# A helical minibinder against a DUF3630 family protein

The starting design is a 65-residue minibinder that lays two helices against its target, a DUF3630 family protein from Bacteroidota.

Starting design: NEKEIAKIYEAMMFQVRQYITAIKEEGTKELKEAFKKFLEVMEKFKEENEGIIEKYAEERKKELQ

Target: MNLTLRNDYGCIEAIIDENCGFDKFYGVAGLLTDKLNVNFTNKIDDSNTSYWDFVFNGQKLTLHYSIYNGVSILPVRSKGAMAENNEAVKQLARVLENHLQ

Backbone model:
């Protein structure tokens, strides 16, 4: 599958699935842990929304779920995101396209 | 409309997280004061729209089943 990249105020967001439940979020989190050895920190969870932070290619990113917007990945600090943060999101999106069939 | 109000509230929650992250990295007095003011705006918005926010969240969850 091909992931959509959205630019929002200079922050690149990789959209994985816009219409899904938390099961998709947990599935993607497991894939990141199992295939990419990602370690999640600063987990924020409520009934409708989740943010799990991790490092990929030296950049701080977050795996986000929202009942309204689905599952996506974006830099932890989206306002004023550096080019390196955005490039890490793009690179991760390409990796995930190979594992999300 | 009601769906837009719920989405606006979620965007406010996302912004809260952005403030928290920024304060941890470089917590200036100005940034902390801006965050406090933002929380006041967000709380007022929630109070004014609480029924709509709850209704739409439940409706959206049913759509995703």
């Amino acid at each position: 599958m091909n992931l959509t990249l959205r630019n929002d105020y200079g922050c690149i967001e990789a959209i994985i699935d816009e219409n899904c439940g938390f099961d998709k979020f947990y599935g993607v989190a497991g894939l990141l842990t199992d295939k990419l050895n990602v370690n999640f920190t600063n987990k924020i969870d409520d009934s409708n929304t989740s943010y799990w932070d991790f490092v990929f290619n030296g950049q701080k990113l977050t795996l986000h779920y929202s009942i309204y917007n689905g599952v996506s990945i974006l830099p932890v600090r989206s306002k004023g995101a550096m080019a390196e943060n955005n490039e890490a999101v793009k690179q991760l999106a390409r990796v995930l396209e190979n594992h999300l069939q | 409309n009601e769906k837009e109000i719920a989405k606006i509230y979620e965007a406010m929650m996302f912004q809260v997280r952005q403030y928290i992250t920024a304060i941890k990295e470089e917590g200036t007095k100005e940034l902390k004061e801006a965050f406090k003011k933002f929380l006041e705006v967000m709380e007022k918005f929630k109070e004014e729209n609480e029924g709509i926010i709850e209704k739409y969240a439940e409706e959206r969850k049913k759509e995703l089943q």

Every structure and outcome here reflects how a prediction model sees the interface, and none comes from an experiment.

Helix 1 of the binder crosses the target's strands, where its Phe14 and Arg17 meet target Tyr51. On either side, binder Glu10 reaches target Ser66 and Tyr68, while binder Gln18, Thr21 and Glu25 lie along the target loop at Val76 and Arg77. Helix 2 sets Arg60, Lys61 and Leu64 against the target loops around Asn19, Asn48 and Ile67.

Each trial alters the reference, meaning the best design so far, and is compared with it.

## Helix 1 over the strands

Trial 1 makes the change Arg17→Tyr. The arginine rests on target Ile44, Tyr51 and Thr62 and forms a salt bridge with target Asp53. The variant is a far better predicted binder and becomes the reference. Tyrosine keeps all these partners, now packing against Asp53 and hydrogen bonding to it. Binder Met13, Ile20 and Thr21 gain contacts with target Asp46, Ile44 and Asn42 respectively, while binder Phe14 and Gln18 let go of target Leu74 and Val76. A rigid ring probably covers the strands better than a flexible chain, with its hydroxyl still serving the aspartate.

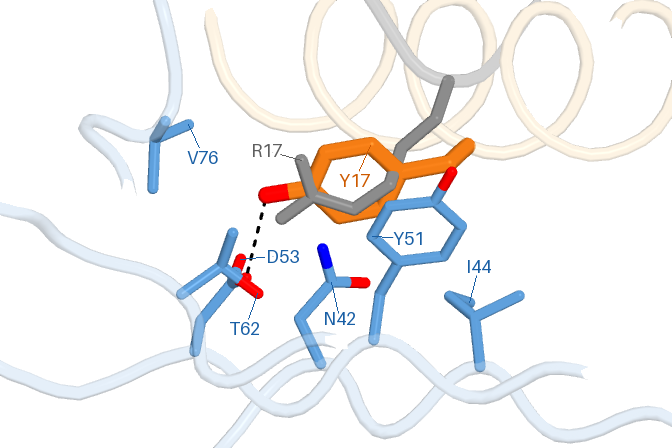
Arg17→Tyr among target Asn42, Ile44, Tyr51, Asp53, Thr62 and Val76, with the old side chain gray, the new one orange and target residues blue. Dashes in these pictures mark polar contacts in a single prediction; some don't hold up in repeat predictions, and the text doesn't count them.

Trial 2, Ile20→Gln, replaces a side chain that leans on target Ile44. By the model, this design is less likely to bind. Glutamine still reaches Ile44, but the hydrogen bond from binder Thr21 to target Asn42 disappears. A polar amide is presumably a poorer partner for a hydrocarbon side chain.

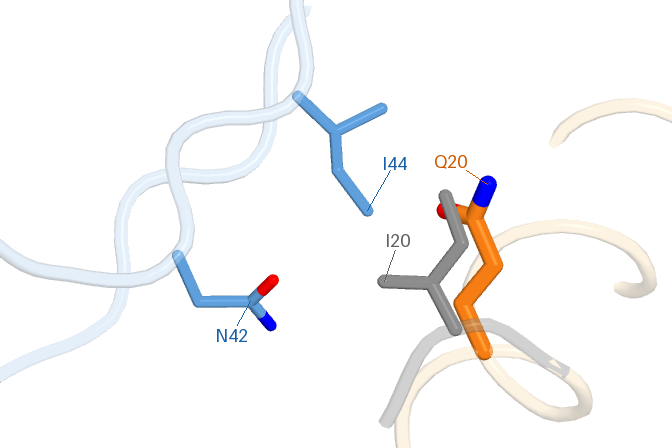
Ile20→Gln beside target Asn42 and Ile44.

Trial 3 shortens the same neighbor of target Ile44 with Ile20→Val. Predicted binding is about the same, and the reference keeps isoleucine. Valine preserves the contact, which suggests that nonpolar character matters more here than one extra carbon.

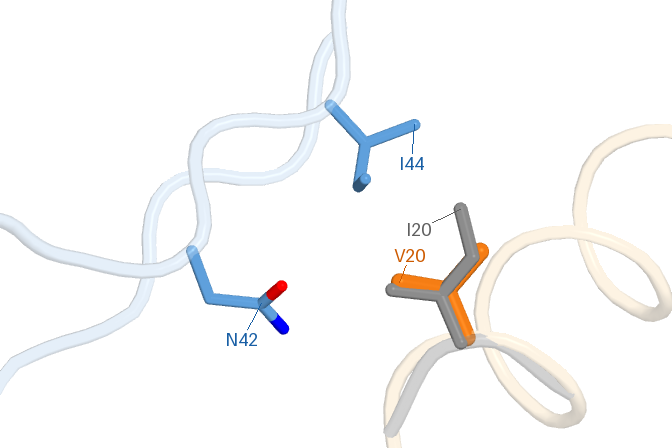
Ile20→Val beside target Asn42 and Ile44.

## Around target Ser66 and Tyr68

Trial 4 combines Glu10→Lys with Ala57→Arg. The glutamate hydrogen bonds to target Thr49 and Ser66 and lies against Tyr68, while the alanine only grazes target Asn48, Ile67 and Tyr68. The result is a far poorer predicted binder, which the model cannot place with confidence. Lysine cannot accept hydrogen bonds as glutamate does, and arginine may crowd the space alanine occupies, so either could be responsible.

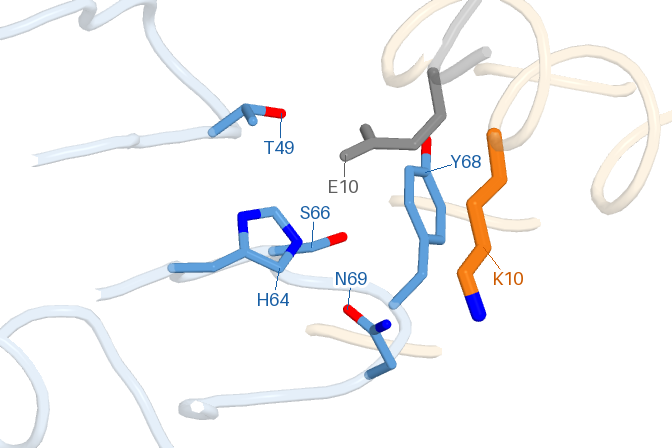
Glu10→Lys near target Thr49, His64, Ser66, Tyr68 and Asn69.

Trial 5 changes only that glutamate, the partner of target Thr49, Ser66 and Tyr68, with Glu10→Asn. The model finds the variant about as likely to bind, and Glu10 stays. Asparagine keeps both hydrogen bonds and the ring contact. Binder Lys7 also reaches target Tyr68, and binder Thr21 loses its hydrogen bond. Position 10 appears to need suitable hydrogen bonding more than a negative charge.

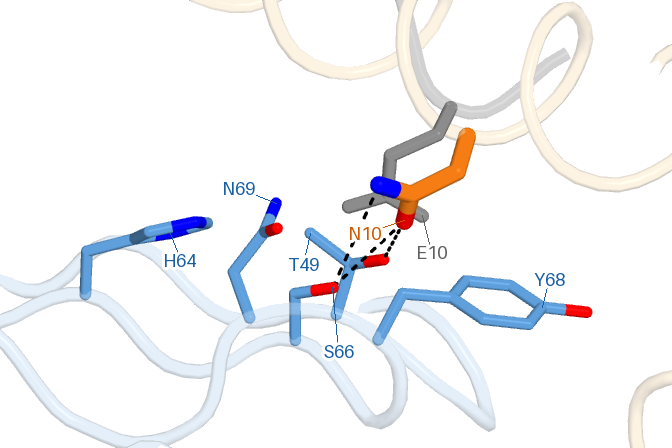
Glu10→Asn near target Thr49, His64, Ser66, Tyr68 and Asn69.

## The strands and their flanking loops

Trial 6 pairs Tyr17→Leu with Ile20→Lys. Both old residues touch target Ile44, and the tyrosine also covers target Tyr51, Thr62 and Asp53, hydrogen bonding to the last. Together the changes give a poorer predicted binder. Leucine keeps the packing and adds target Val76, but cannot make the hydrogen bond, and lysine lies along target Asn42 and Ile44. New contacts elsewhere, including a salt bridge from binder Glu25 to target Lys60, do not compensate. The cost may come from the missing hydroxyl, the charge beside Ile44, or both.

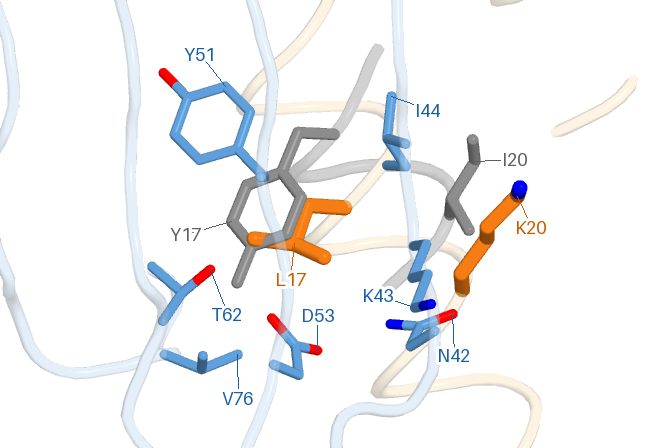
Tyr17→Leu and Ile20→Lys over target Asn42, Lys43, Ile44, Tyr51, Asp53, Thr62 and Val76.

Trial 7 introduces Glu25→Tyr and Arg60→Tyr. The glutamate just brushes target Lys60 and Ser78. The arginine hydrogen bonds to target Asn19 and the backbone of Glu18 and Ile67, and rests against target Ile67 and Tyr68. This variant is far less likely to bind, by the model, and no reliable arrangement of the complex emerges. The arginine has more contacts to lose, but this trial cannot separate the two changes.

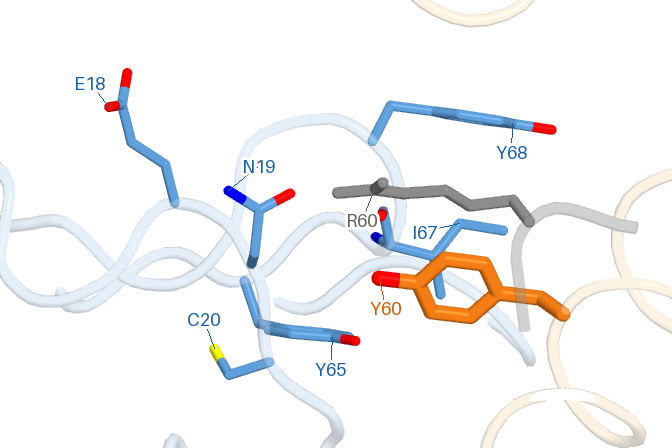
Arg60→Tyr, with the variant laid onto the earlier design's pose, near target Glu18, Asn19, Cys20, Tyr65, Ile67 and Tyr68.

In trial 8, Lys61→Tyr replaces a hydrogen bond partner of target Asn48. The design is neither a better nor a poorer predicted binder, so lysine remains. Tyrosine keeps that bond, adds one to the backbone of target Ser47 and touches target Ile67. The extra contacts bring no evident benefit.

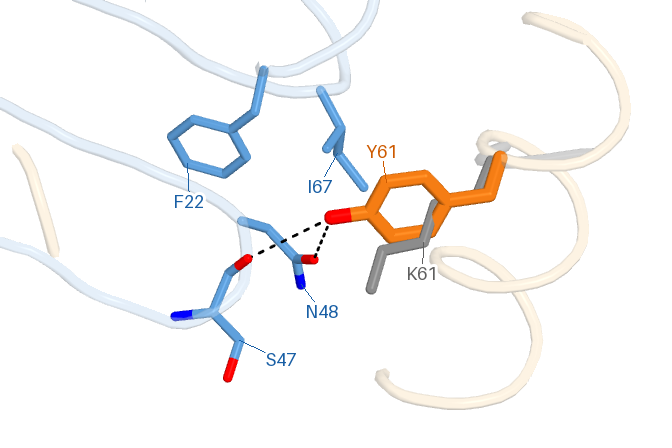
Lys61→Tyr beside target Phe22, Ser47, Asn48 and Ile67.

Trial 9 makes Phe14→Leu, where the binder's ring sits against target Tyr51. Binding becomes less likely in the model. Leucine still touches Tyr51, while binder Gln18 gains a hydrogen bond to target Ser78 and binder Thr21 loses its own. An aromatic ring probably fits against the tyrosine better than a branched chain does.

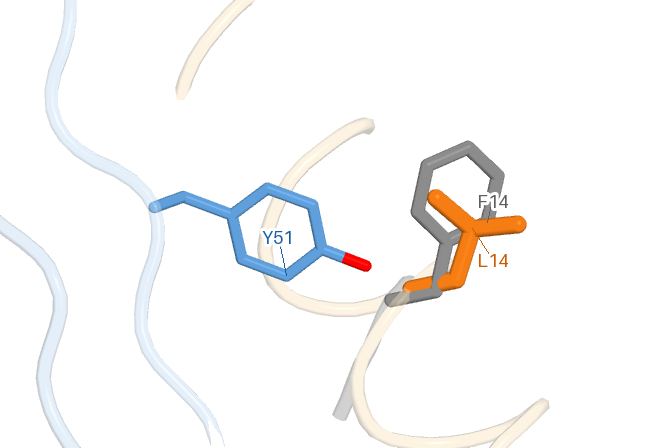
Phe14→Leu against target Tyr51.

Trial 10 takes Arg60→Tyr alone, replacing the residue that links target Glu18, Asn19, Ile67 and Tyr68. It yields a far poorer predicted binder with no dependable placement, so this change is enough to account for trial 7. Arginine's guanidinium can donate hydrogen bonds in several directions, and a single hydroxyl probably cannot hold both target loops.

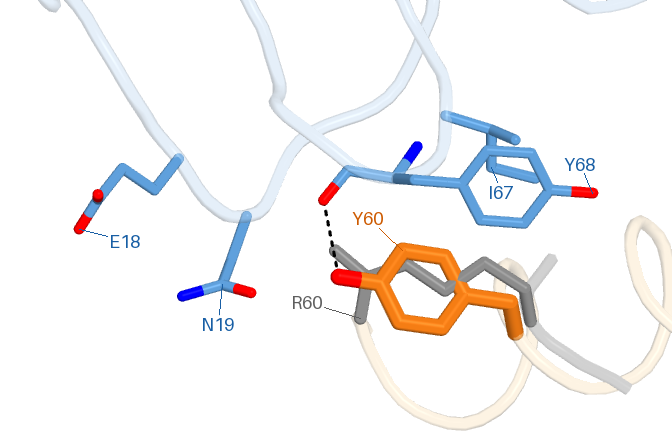
Arg60→Tyr with target Glu18, Asn19, Ile67 and Tyr68.

Trial 11 is Val16→Tyr, at a position with no lasting contact to the target. The variant is more likely to bind, by the model, and the reference now carries Tyr16 as well as Tyr17. The new ring reaches target Ile44, apparently spanning a gap that valine cannot and extending the cover given by binder Tyr17 and Ile20.

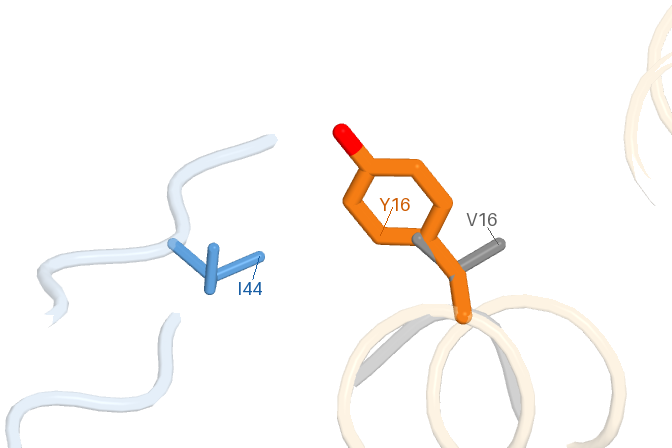
Val16→Tyr beside target Ile44.

## The tip of helix 2

Trial 12 joins Glu10→His to Leu64→Arg. The glutamate engages target Thr49, Ser66 and Tyr68, and the leucine sits on target Asn19 and Cys20. The model rates the pair far less likely to bind. Histidine trades the hydrogen bond with target Thr49 for one with Asn69, and the new arginine bonds to the backbone of target Cys20 and Ile67. Meanwhile binder Arg60 loses its bonds to target Glu18 and Asn19. A second arginine may disturb the first, although the histidine could also contribute.

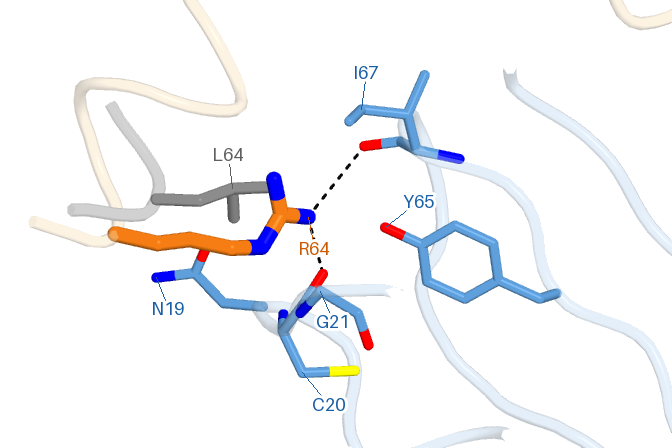
Leu64→Arg near target Asn19, Cys20, Gly21, Tyr65 and Ile67.

Trial 13 alters only the residue lying on target Asn19 and Cys20, with Leu64→Asn. This too is a far poorer predicted binder. Asparagine keeps both neighbors and adds a hydrogen bond to the Cys20 backbone, while binder Thr21 and Lys61 lose their hydrogen bonds. Since the two side chains are fairly close in size, the site seems to need nonpolar surface.

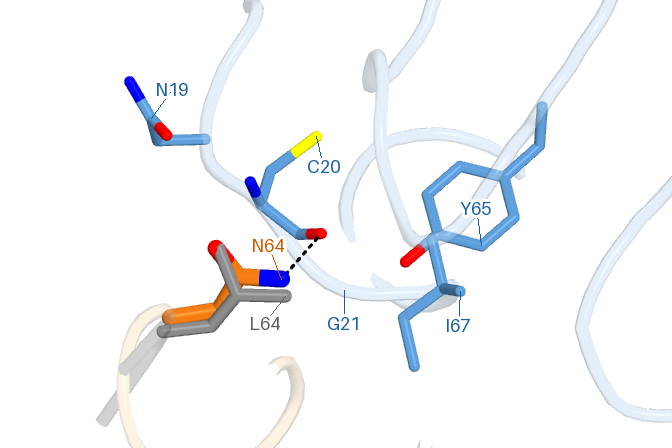
Leu64→Asn near target Asn19, Cys20, Gly21, Tyr65 and Ile67.

## Along the face of helix 1

Trial 14 makes Tyr17→Leu by itself, replacing the ring that spans target Ile44, Tyr51, Asp53 and Thr62. By the model, the design is far less likely to bind. Leucine loses Asp53 altogether, and binder Met13, Ile20 and Thr21 give up the contacts gained in trial 1. Tyrosine may therefore help seat this whole stretch of helix. The drop is larger than in trial 6, but the references differ, so the lysine in that trial cannot be credited with softening it.

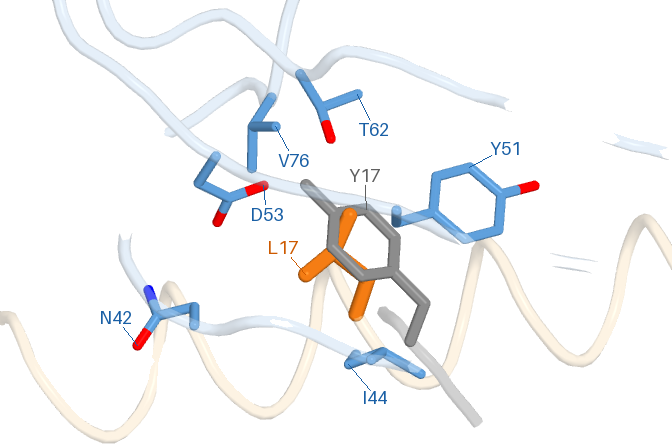
Tyr17→Leu among target Asn42, Ile44, Tyr51, Asp53, Thr62 and Val76.

In trial 15, Thr21→Lys replaces a small residue that hydrogen bonds to target Asn42. A far poorer predicted binder results. Lysine forms a salt bridge with target Asp53, and binder Tyr17 switches its hydrogen bond from there to target Asp46. Binder Met13 and Tyr16 lose their packing. The lysine appears to compete for the tyrosine's partner and unsettle its neighbors.

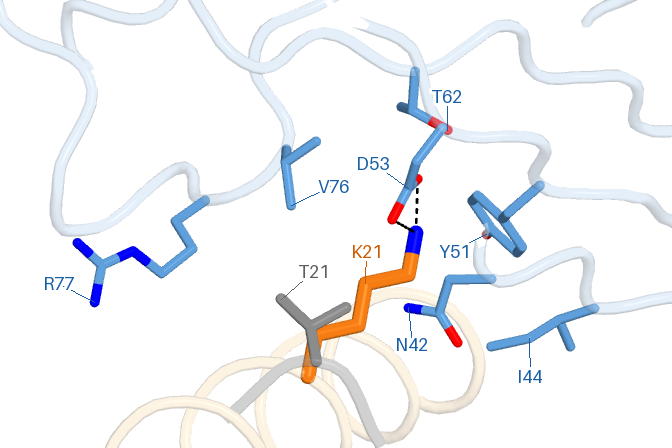
Thr21→Lys among target Asn42, Ile44, Tyr51, Asp53, Thr62, Val76 and Arg77.

Trial 16, Glu25→Gln, neutralizes a residue that only skims target Ser78. The modelled likelihood of binding is essentially unchanged, and glutamate stays. Glutamine finds no steady partner, so the charge at this edge probably matters little.

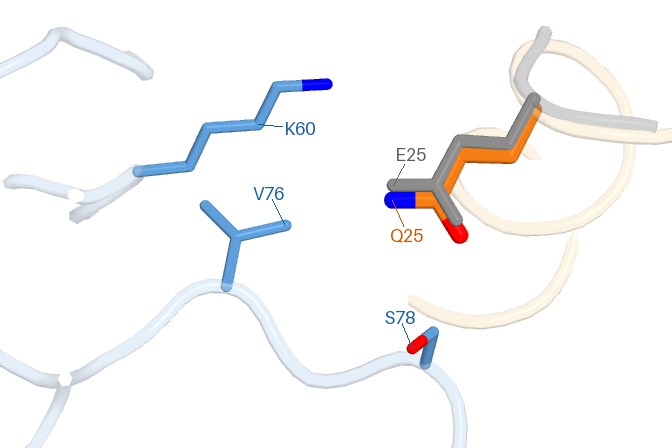
Glu25→Gln near target Lys60, Val76 and Ser78.

Trial 17 adds a hydroxyl to the ring facing target Tyr51, through Phe14→Tyr. The variant is a comparable predicted binder and is not carried forward. The ring contact persists, which together with trial 9 suggests a preference for an aromatic side chain.

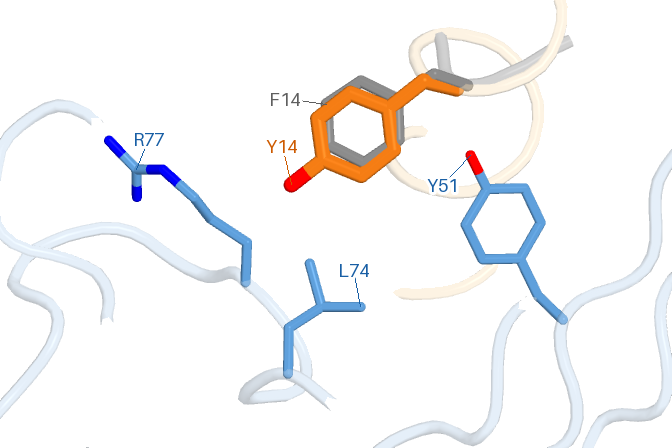
Phe14→Tyr near target Tyr51, Leu74 and Arg77.

## Helix 2 against the loops

Trial 18 combines Arg60→Ser and Leu64→Trp. In the reference, the arginine bonds to target Asn19 and the backbone of Glu18, Ile67 and Tyr68, and the leucine rests on target Asn19 and Cys20. The combination is far less likely to bind, by the model. The binder sits differently, with serine against target Phe22 and Tyr65 and tryptophan over target Asn19, Cys20, Gly21 and Ile67. Given trial 10, losing the arginine's network is the likelier cause, though tryptophan is not tested alone.

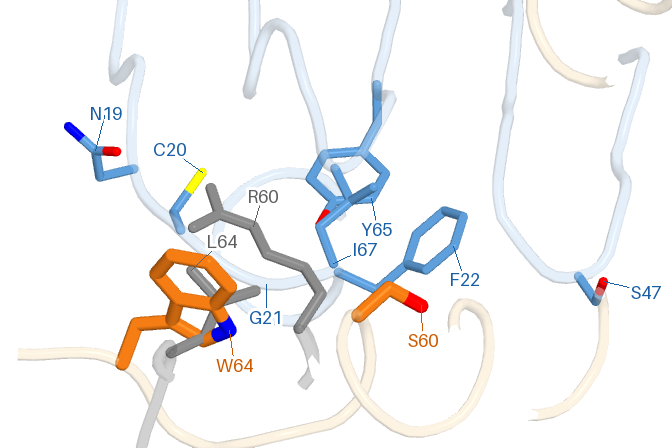
Arg60→Ser and Leu64→Trp, with the old binder laid onto the new pose, near target Asn19, Cys20, Gly21, Phe22, Ser47, Tyr65 and Ile67.

Trial 19 combines Tyr56→Val and Leu64→Phe. The tyrosine touches target Tyr68, and the leucine target Asn19 and Cys20. This design is a better predicted binder, and both changes enter the reference. Valine maintains the Tyr68 contact, while phenylalanine keeps leucine's partners and adds target Gly21 and Ile67. Binder Lys46 gains a salt bridge with target Asp46, and binder Lys61 trades its bond to target Asn48 for packing against Ile67. Broader nonpolar cover at position 64 is a plausible reason, but neither change is isolated.

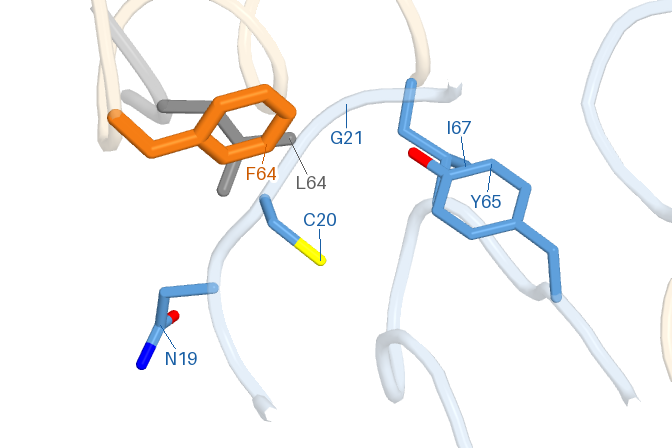
Leu64→Phe near target Asn19, Cys20, Gly21, Tyr65 and Ile67.

## The whole interface

The best design in the series is that of trial 19, carrying Val16→Tyr, Arg17→Tyr, Tyr56→Val and Leu64→Phe. It is a far better predicted binder than the start, and its interface is modelled with confidence.

Final design: NEKEIAKIYEAMMFQYYQYITAIKEEGTKELKEAFKKFLEVMEKFKEENEGIIEKVAEERKKEFQ

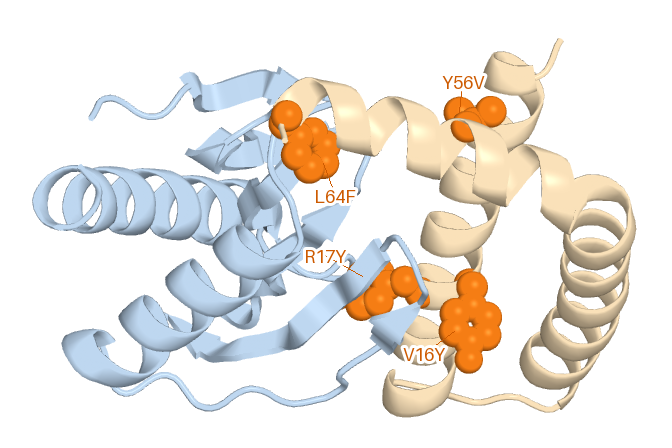
The final complex, with the target pale blue, the binder pale orange and side chains that differ from the start as orange spheres.

On the target's strands, the predictions favor aromatic and nonpolar cover from helix 1. Binder Tyr17 is central, combining broad packing with a hydrogen bond to target Asp53. Around it, they favor an aromatic ring at position 14 against target Tyr51, and tyrosine at 16 with isoleucine or valine at 20 against target Ile44.

At the target's loops, they favor arginine at binder position 60 for its hydrogen bonds to the backbone, and a hydrophobic residue at 64, with Phe64 alongside Val56 the best combination tried. Binder position 10 accepts glutamate or asparagine, both of which bond to target Thr49 and Ser66, while 25 tolerates glutamine and 61 tyrosine.

The predictions argue against leucine at binder positions 14 or 17, polar residues at 20 or 64, lysine at 21, and replacing Arg60. An added hydrogen bond or salt bridge is no sure gain on this target, especially when it costs nonpolar packing or displaces the bonds of binder Tyr17 or Arg60.